Engineer: The target is mycothiol acetyltransferase from Planococcaceae: MNISLSIESFPLDSYTIQDMKQLLREFEEDYRGVLQEASWSQPNVRGFAVLAYTEDGRLIGFATSVDIVNLHHYEWSVLVHPEYRRMSIGSALADGIHHGHAQRQADAQHAAFIENPDAEKFLQSLGYEPDFKEIQMAADALKEMALPEGLAILPFEGPIEELEPLLVSAFDEGILPVIAFNQAEEGREIWVMKKDGELVATATLVQEEGALWLTAFAVDPSQQRKGYGKAFLLWSRYMAHVQGMEQIMLDVETANDALHVYQKAQFEPVQTIAYWTKQKA

The starting design is a 67-residue minibinder: MKRIIVEIEADEDGKNYKVKPYIGEPDDVDLEEQRKFFRILVKNHKGFRRIIRKPVKELMRVLRRRS

Backbone model:
């Protein structure tokens, strides 16, 4: 069987995108969280695809790479149809990706994939090493909840400067522009938790087609282990119910220490996306 | 067309820096200058790419919803 490779820069042709979406239906896993599908048709996104076709024109594998912020850092993923694995197609696609990264003078390369041992062995053979992972978690909407006495969760209507000490202590300065954007952007709601009038936690709620997302969630580091995190998370599940959503969703970028509080609020892992890095192309 | 911009200022040793990810216009920044600052921060701060990924991911969710 002869396999041909082609390379197509973004924006991808609509027929190419259709072939890729058709192939994705052959997988049990949901790759929408891994792949940057919205970027495929974007004319001003630096990215490309490497595509593997059979002689009769069937797409049986592809890899995509995107320089999301135009700073020469590429994030790529590879998929091969289950029936065509063990034919070195994945290696050929990865070779095409790395050739493209070299031509585009990539400073760094991240492979993004749904965590599994076979993908890890493959990436290790290519000189990649683990960098970080994101655990997508979900909880069902909660029809009833009561906040402990003295706690209130309120919409945040103050100046962003009031949130900055908490957010910087819980994250770093990189979160501040996102919070300011969330405050101004339609469909994003910043909420705060107060204990007897004192700010102890914050989170942002975002509606995304059929689900409510919790992001920018932080408990004041000096106020931890007092049940505030769990209470906020249970309230967010109630807010999913209030807003007619079946679930509340979130991502945890650093696994182990943060999972604790989410699991106590009955959030369960949906999938883990691993990010492995290889320095200069 | 709007895209994610990561605006960076950094000292040559990377000890003092400011980072501002946002949704804006391509010409808001000099991309080659930003690339130089980004290299400095990646070199001097282990895990810096991870640190900025969270706000960038949030901005990507905003862009996806608008498109």
């Amino acid at each position: 069987m002869n396999i041909s490779l082609s390379i197509e820069s973004f924006p991808l042709d609509s027929y190419t995108i259709q072939d890729m979406k058709q192939l994705l239906r052959e997988f049990e896993e949901d790759y929408r969280g891994v792949l940057q599908e919205a970027s495929w048709s974007q004319p001003n996104v630096r990215g490309f695809a490497v595509l593997a076709y059979t002689e009769d024109g069937r797409l049986i594998g592809f890899a995509t790479s995107v320089d999301i912020v135009n700073l020469h850092h590429y994030e790529w993923s590879v998929l091969v149809h289950p029936e065509y694995r063990r034919m070195s197609i994945g290696s050929a696609l990865a070779d095409g990706i790395h050739h493209g990264h070299a031509q585009r003078q990539a400073d760094a390369q991240h492979a993004a994939f749904i965590e599994n041992p076979d993908a890890e062995k493959f990436l290790q053979s290519l000189g990649y090493e683990p960098d970080f992972k994101e655990i997508q978690m979900a909880a069902d909407a909660l029809k009833e909840m009561a906040l402990p006495e003295g706690l209130a969760i309120l919409p945040f209507e103050g100046p962003i400067e009031e949130l900055e000490p908490l957010l910087v202590s819980a994250f770093d300065e990189g979160i501040l522009p996102v919070i300011a954007f969330n405050q101004a952007e339609e469909g994003r709601e910043i909420w705060v938790m107060k204990k007897d009038g004192e700010l102890v936690a914050t989170a942002t709620l975002v509606q995304e087609e059929g689900a409510l997302w919790l992001t920018a969630f932080a408990v004041d580091p000096s106020q931890q282990r007092k049940g505030y995190g769990k209470a906020f998370l249970l309230w967010s599940r109630y807010m999913a119910h209030v807003q007619g959503m079946e679930q509340i969703m979130l991502d945890v970028e650093t696994a182990n220490d943060a999972l604790h509080v989410y699991q106590k609020a009955q959030f369960e892992p949906v999938q883990t996306i691993a990010y492995w890095t290889k320095q200069k192309a | 067309m709007k895209r994610i911009i990561v605006e960076i200022e950094a000292d040559e040793d990377g000890k003092n820096y400011k980072v501002k990810p946002y949704i804006g216009e391509p010409d808001d920044v000099d991309l080659e200058e930003q690339r130089k600052f980004f290299r400095i921060l990646v070199k001097n701060h282990k895990g810096f790419r991870r640190i900025i990924r969270k706000p960038v991911k949030e901005l990507m969710r905003v862009l996806r919803r608008r498109s």

How does it sit?

Analyst: Every structure and outcome here is computed, not measured. The binder's second helix supplies most of the interface, pairing charges with target Glu75, Glu134, Arg188, Glu208 and Asp251. Its first helix lies against target Leu71 to His73 and Asp107, and its first strand runs past target Val69 and Asn70.

Engineer: Round one mutates binder isoleucine 51, which rests against target Asp172, to tyrosine. What is the impact on binding strength?

Analyst: Predicted binding strength decreases sharply, and no reliable pose emerges. The aromatic ring may be too large for this spot.

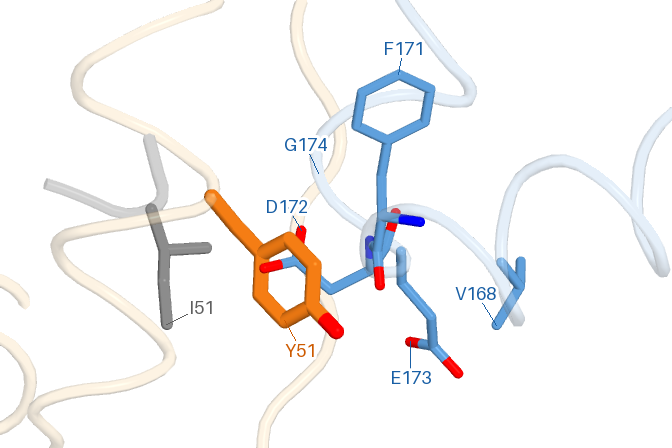
Isoleucine 51 to tyrosine, overlaid on the earlier pose near target Phe171 and Asp172, with the old side chain gray, the new orange and target residues blue. Throughout, dashed lines are the polar contacts of just the one model drawn; a bond that most other predictions lack is treated as absent in the text.

Engineer: Binder Ile4 only grazes target Ile68 and Val69. How does isoleucine 4 to lysine alter recognition?

Analyst: Predicted recognition worsens greatly, leaving the binder's placement uncertain. A flexible, charged side chain probably suits neither the strand nor these hydrophobic neighbours.

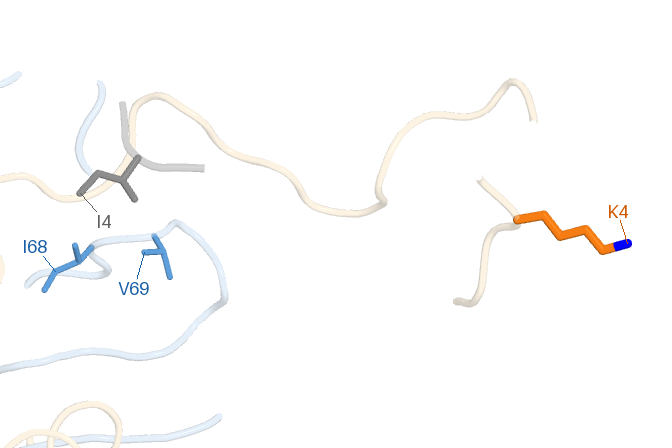
Isoleucine 4 to lysine, overlaid on the earlier pose beside target Ile68 and Val69.

Engineer: Binder Phe38, in the first helix, leans on target Leu71 and His73. Would phenylalanine 38 to isoleucine bind weaker than the baseline, or stronger?

Analyst: Much weaker, by prediction, with no dependable pose. Isoleucine likely cannot match the ring's reach and flat surface.

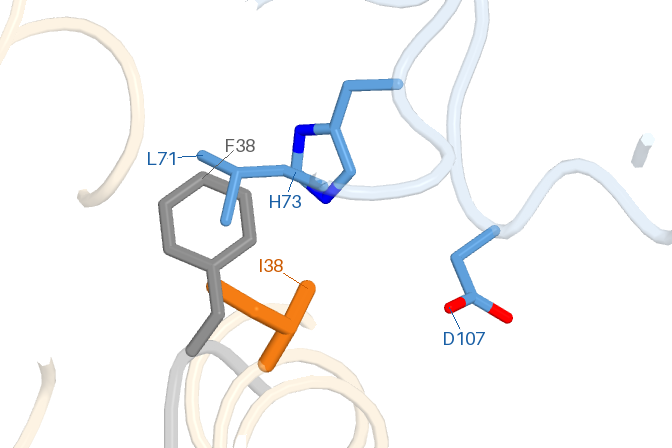
Phenylalanine 38 to isoleucine, with target Leu71, His73 and Asp107.

Engineer: Back at the contact with target Asp172, is binder isoleucine 51 to valine bad news for binding?

Analyst: No, the prediction is about neutral, so the baseline stays. Valine keeps that contact, suggesting that a compact branched side chain is enough.

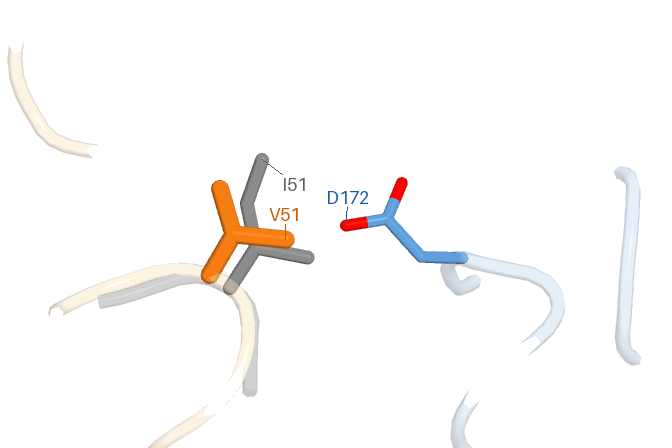
Isoleucine 51 to valine, beside target Asp172.

Engineer: Binder Ile23, on the second strand, brushes target Phe181. What does isoleucine 23 to asparagine do to binding strength?

Analyst: Computed binding strength falls steeply, and the complex becomes uncertain. So faint a contact hardly explains that; isoleucine may support the binder's own fold.

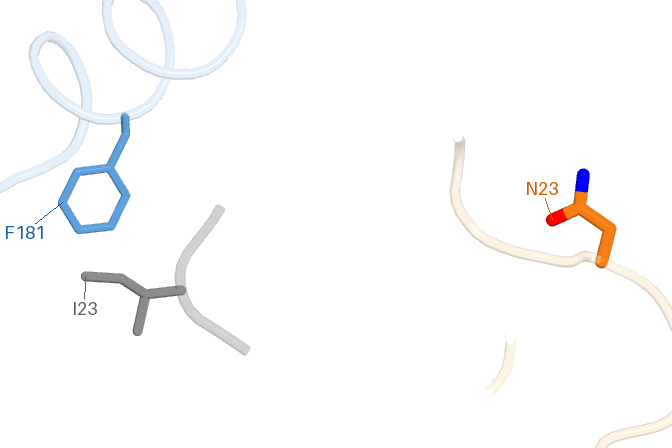
Isoleucine 23 to asparagine, overlaid on the earlier pose near target Phe181.

Engineer: Binder Arg61 forms salt bridges with target Glu208 and Asp251 and lies against Trp213. How does arginine 61 to proline affect recognition?

Analyst: Modelled recognition is far worse, with no trustworthy pose. Proline cannot make those bridges and probably distorts the second helix too.

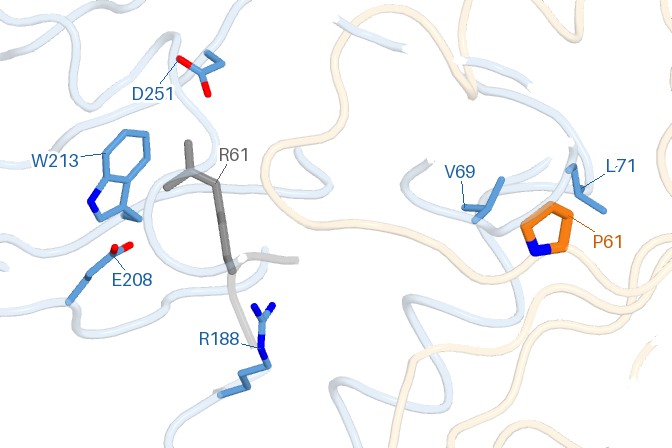
Arginine 61 to proline, overlaid on the earlier pose near target Glu208, Trp213 and Asp251.

Engineer: This round takes binder isoleucine 4 to glutamate, at the light contact with target Ile68 and Val69. Weaker or stronger?

Analyst: Far weaker is the prediction, without a convincing placement. Both charges fare badly, which suggests that losing isoleucine's shape and hydrophobicity is the problem.

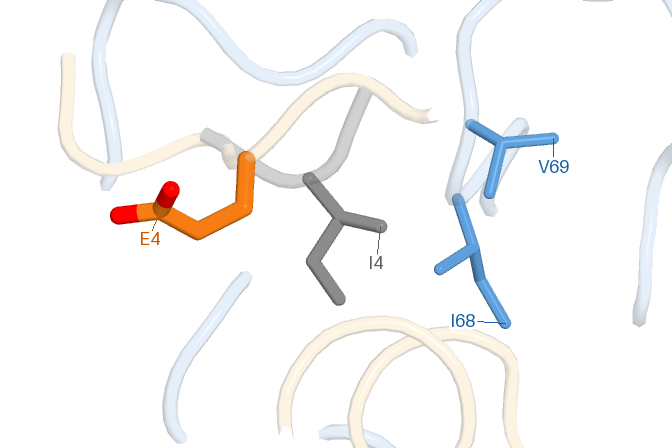
Isoleucine 4 to glutamate, overlaid on the earlier pose beside target Ile68 and Val69.

Engineer: Binder Val19, on the second strand, scarcely reaches target Pro177. Frankly, is valine 19 to asparagine bad news?

Analyst: Yes, predicted binding suffers badly, and the pose is unresolved. The contacts don't explain it, though asparagine may destabilise the strand.

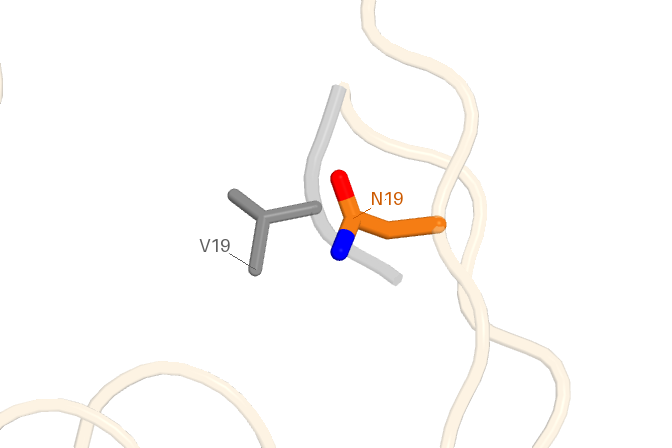
Valine 19 to asparagine, overlaid on the earlier pose, with no target residue close enough to draw.

Engineer: Return to binder Arg61 and its target partners Glu208, Asp251 and Trp213. What is the impact of arginine 61 to valine?

Analyst: Expected binding strength decreases, less severely than with proline, though the pose is still unreliable. Both mutations remove a long, positive side chain between acidic residues, the likely shared cost.

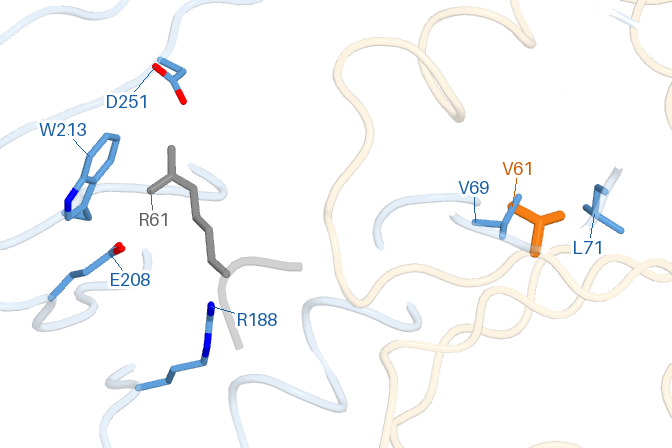
Arginine 61 to valine, overlaid on the earlier pose near target Glu208, Trp213 and Asp251.

Engineer: Binder Glu58 makes a salt bridge with target Arg188 and a hydrogen bond with Thr215. How does glutamate 58 to alanine change recognition?

Analyst: Predicted recognition worsens, and no clear pose remains. Alanine's methyl group can replace neither interaction, which probably explains the loss.

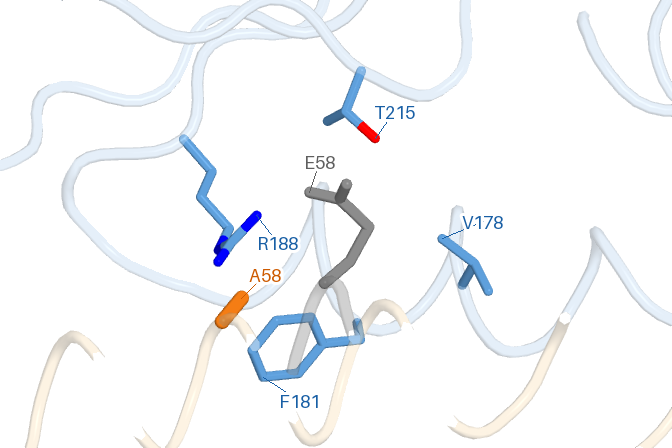
Glutamate 58 to alanine, with target Val178, Phe181, Arg188 and Thr215.

Engineer: Binder Pro55, in the second helix, sits against target Val178. Would proline 55 to tyrosine bind weaker or stronger than the baseline, still our starting design?

Analyst: Stronger, by prediction, and it becomes the baseline. Tyr55 keeps target Val178, adds Gly174 and Ile175, and hydrogen-bonds to the Ile175 backbone. Elsewhere, binder Ile4 gains a backbone hydrogen bond to target Asn70, while binder Ile51 leaves target Asp172. Broader packing may help, as may removing proline from a helix.

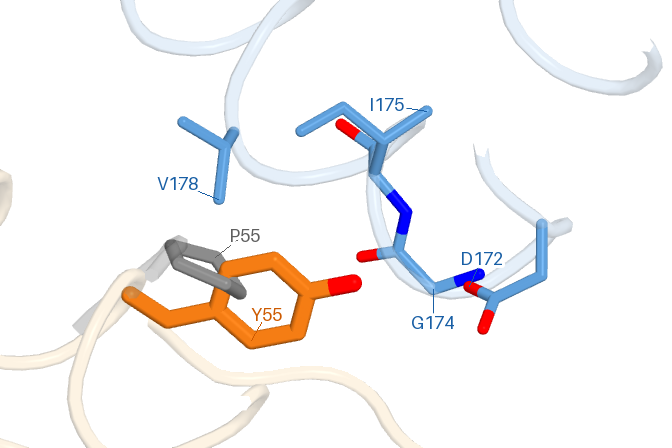
Proline 55 to tyrosine, with target Asp172, Gly174, Ile175 and Val178.

Engineer: Binder Arg35 touches target His72, hydrogen-bonds to the Gln105 backbone and pairs with Asp107. Is arginine 35 to phenylalanine bad news?

Analyst: Yes, modelled binding suffers heavily, with no credible pose. The ring offers neither charge nor hydrogen-bond donors, which this polar patch appears to need.

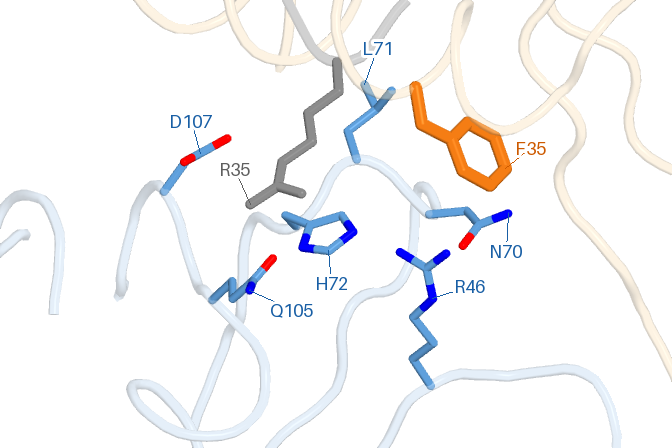
Arginine 35 to phenylalanine, near target His72, Gln105 and Asp107.

Engineer: In the baseline, binder Arg49 hydrogen-bonds to target His110 and forms a salt bridge with Asp131. What does arginine 49 to tryptophan do to binding strength?

Analyst: Predicted binding strength increases, so Trp49 joins Tyr55 in the baseline. It nestles against target Val69, His73, His110 and Phe132, and this largely aromatic setting plausibly repays the lost bridge. Elsewhere, binder Arg61 regains target Trp213, while binder Met1 loses target Pro43.

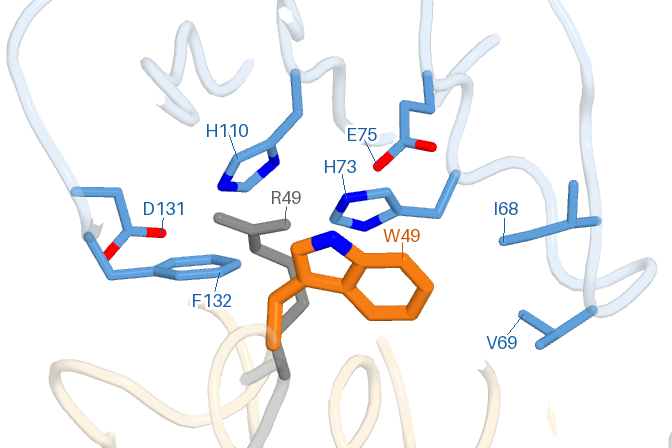
Arginine 49 to tryptophan, among target Val69, His73, His110 and Phe132.

Engineer: Binder Ile4 still skims target Ile68 and Val69. How does isoleucine 4 to leucine alter recognition?

Analyst: Computed recognition worsens, so isoleucine stays. Leucine grazes only target Val69, which binder Val56 no longer contacts, although binder Lys54 gains target Phe171. Hydrophobicity alone seems insufficient. Isoleucine branches next to the backbone, which suits strands, and all three replacements lack that feature.

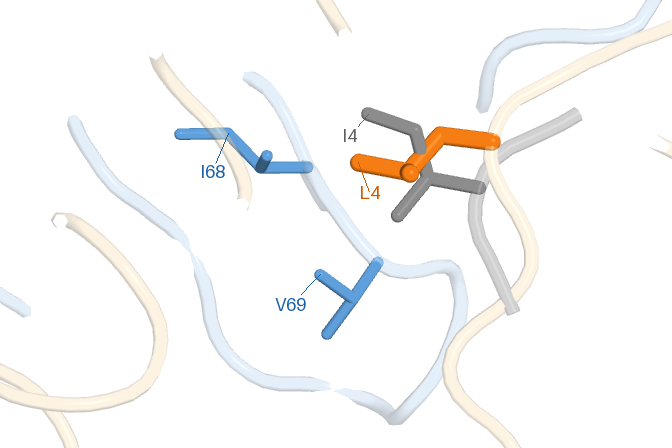
Isoleucine 4 to leucine, beside target Ile68 and Val69.

Engineer: Binder Arg64 touches target Ala38 and pairs with Glu208. Would arginine 64 to tyrosine bind weaker than the baseline, or stronger?

Analyst: Stronger is the expectation, and the mutation is kept. Tyr64 lies among target Gln36, Ser39, Val45, Val66 and Ile68 and hydrogen-bonds to the Ile68 backbone. Its own backbone bonds to that of target Glu37, Ala38 and Ser39. Filling this partly hydrophobic pocket probably outweighs losing both the old salt bridge and the one between binder Arg66 and target Glu185.

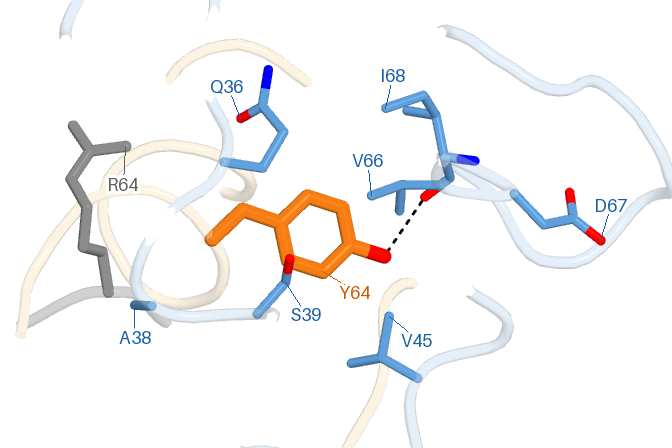
Arginine 64 to tyrosine, with the old binder overlaid on the new pose near target Gln36, Ser39, Val45, Val66 and Ile68.

Engineer: Which design comes out best?

Analyst: The one combining proline 55 to tyrosine, arginine 49 to tryptophan and arginine 64 to tyrosine, predicted to bind far better than the start: MKRIIVEIEADEDGKNYKVKPYIGEPDDVDLEEQRKFFRILVKNHKGFWRIIRKYVKELMRVLYRRS

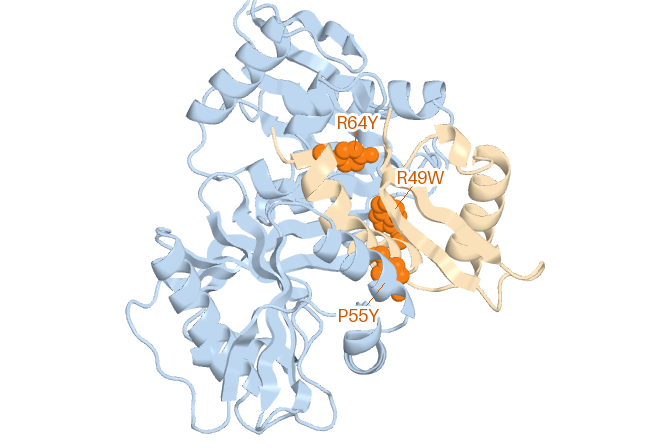
The whole final complex, with the target pale blue, the binder pale orange and side chains that differ from the start as orange spheres.

Engineer: So what does this target want from a binder?

Analyst: The predictions favor a second helix that mixes aromatic packing with matched charges. That means tryptophan at 49 by target His73 and His110, tyrosine at 55 by target Gly174, and tyrosine at 64 by target Val45 and Ile68. Binder Glu58 is best kept opposite target Arg188, and binder Arg61 opposite target Glu208 and Asp251. On the first helix, they favor Arg35 facing target Asp107 and Phe38 against target Leu71.

They also favor branched hydrophobic residues on the binder's strands, namely Ile4, Val19 and Ile23, even where target contact is slight. They argue against charge or leucine at 4, asparagine at 19 or 23, and proline or valine at 61. Aromatics appear to help only where the surface suits them: position 35 does better with arginine, and 51 with compact isoleucine or valine.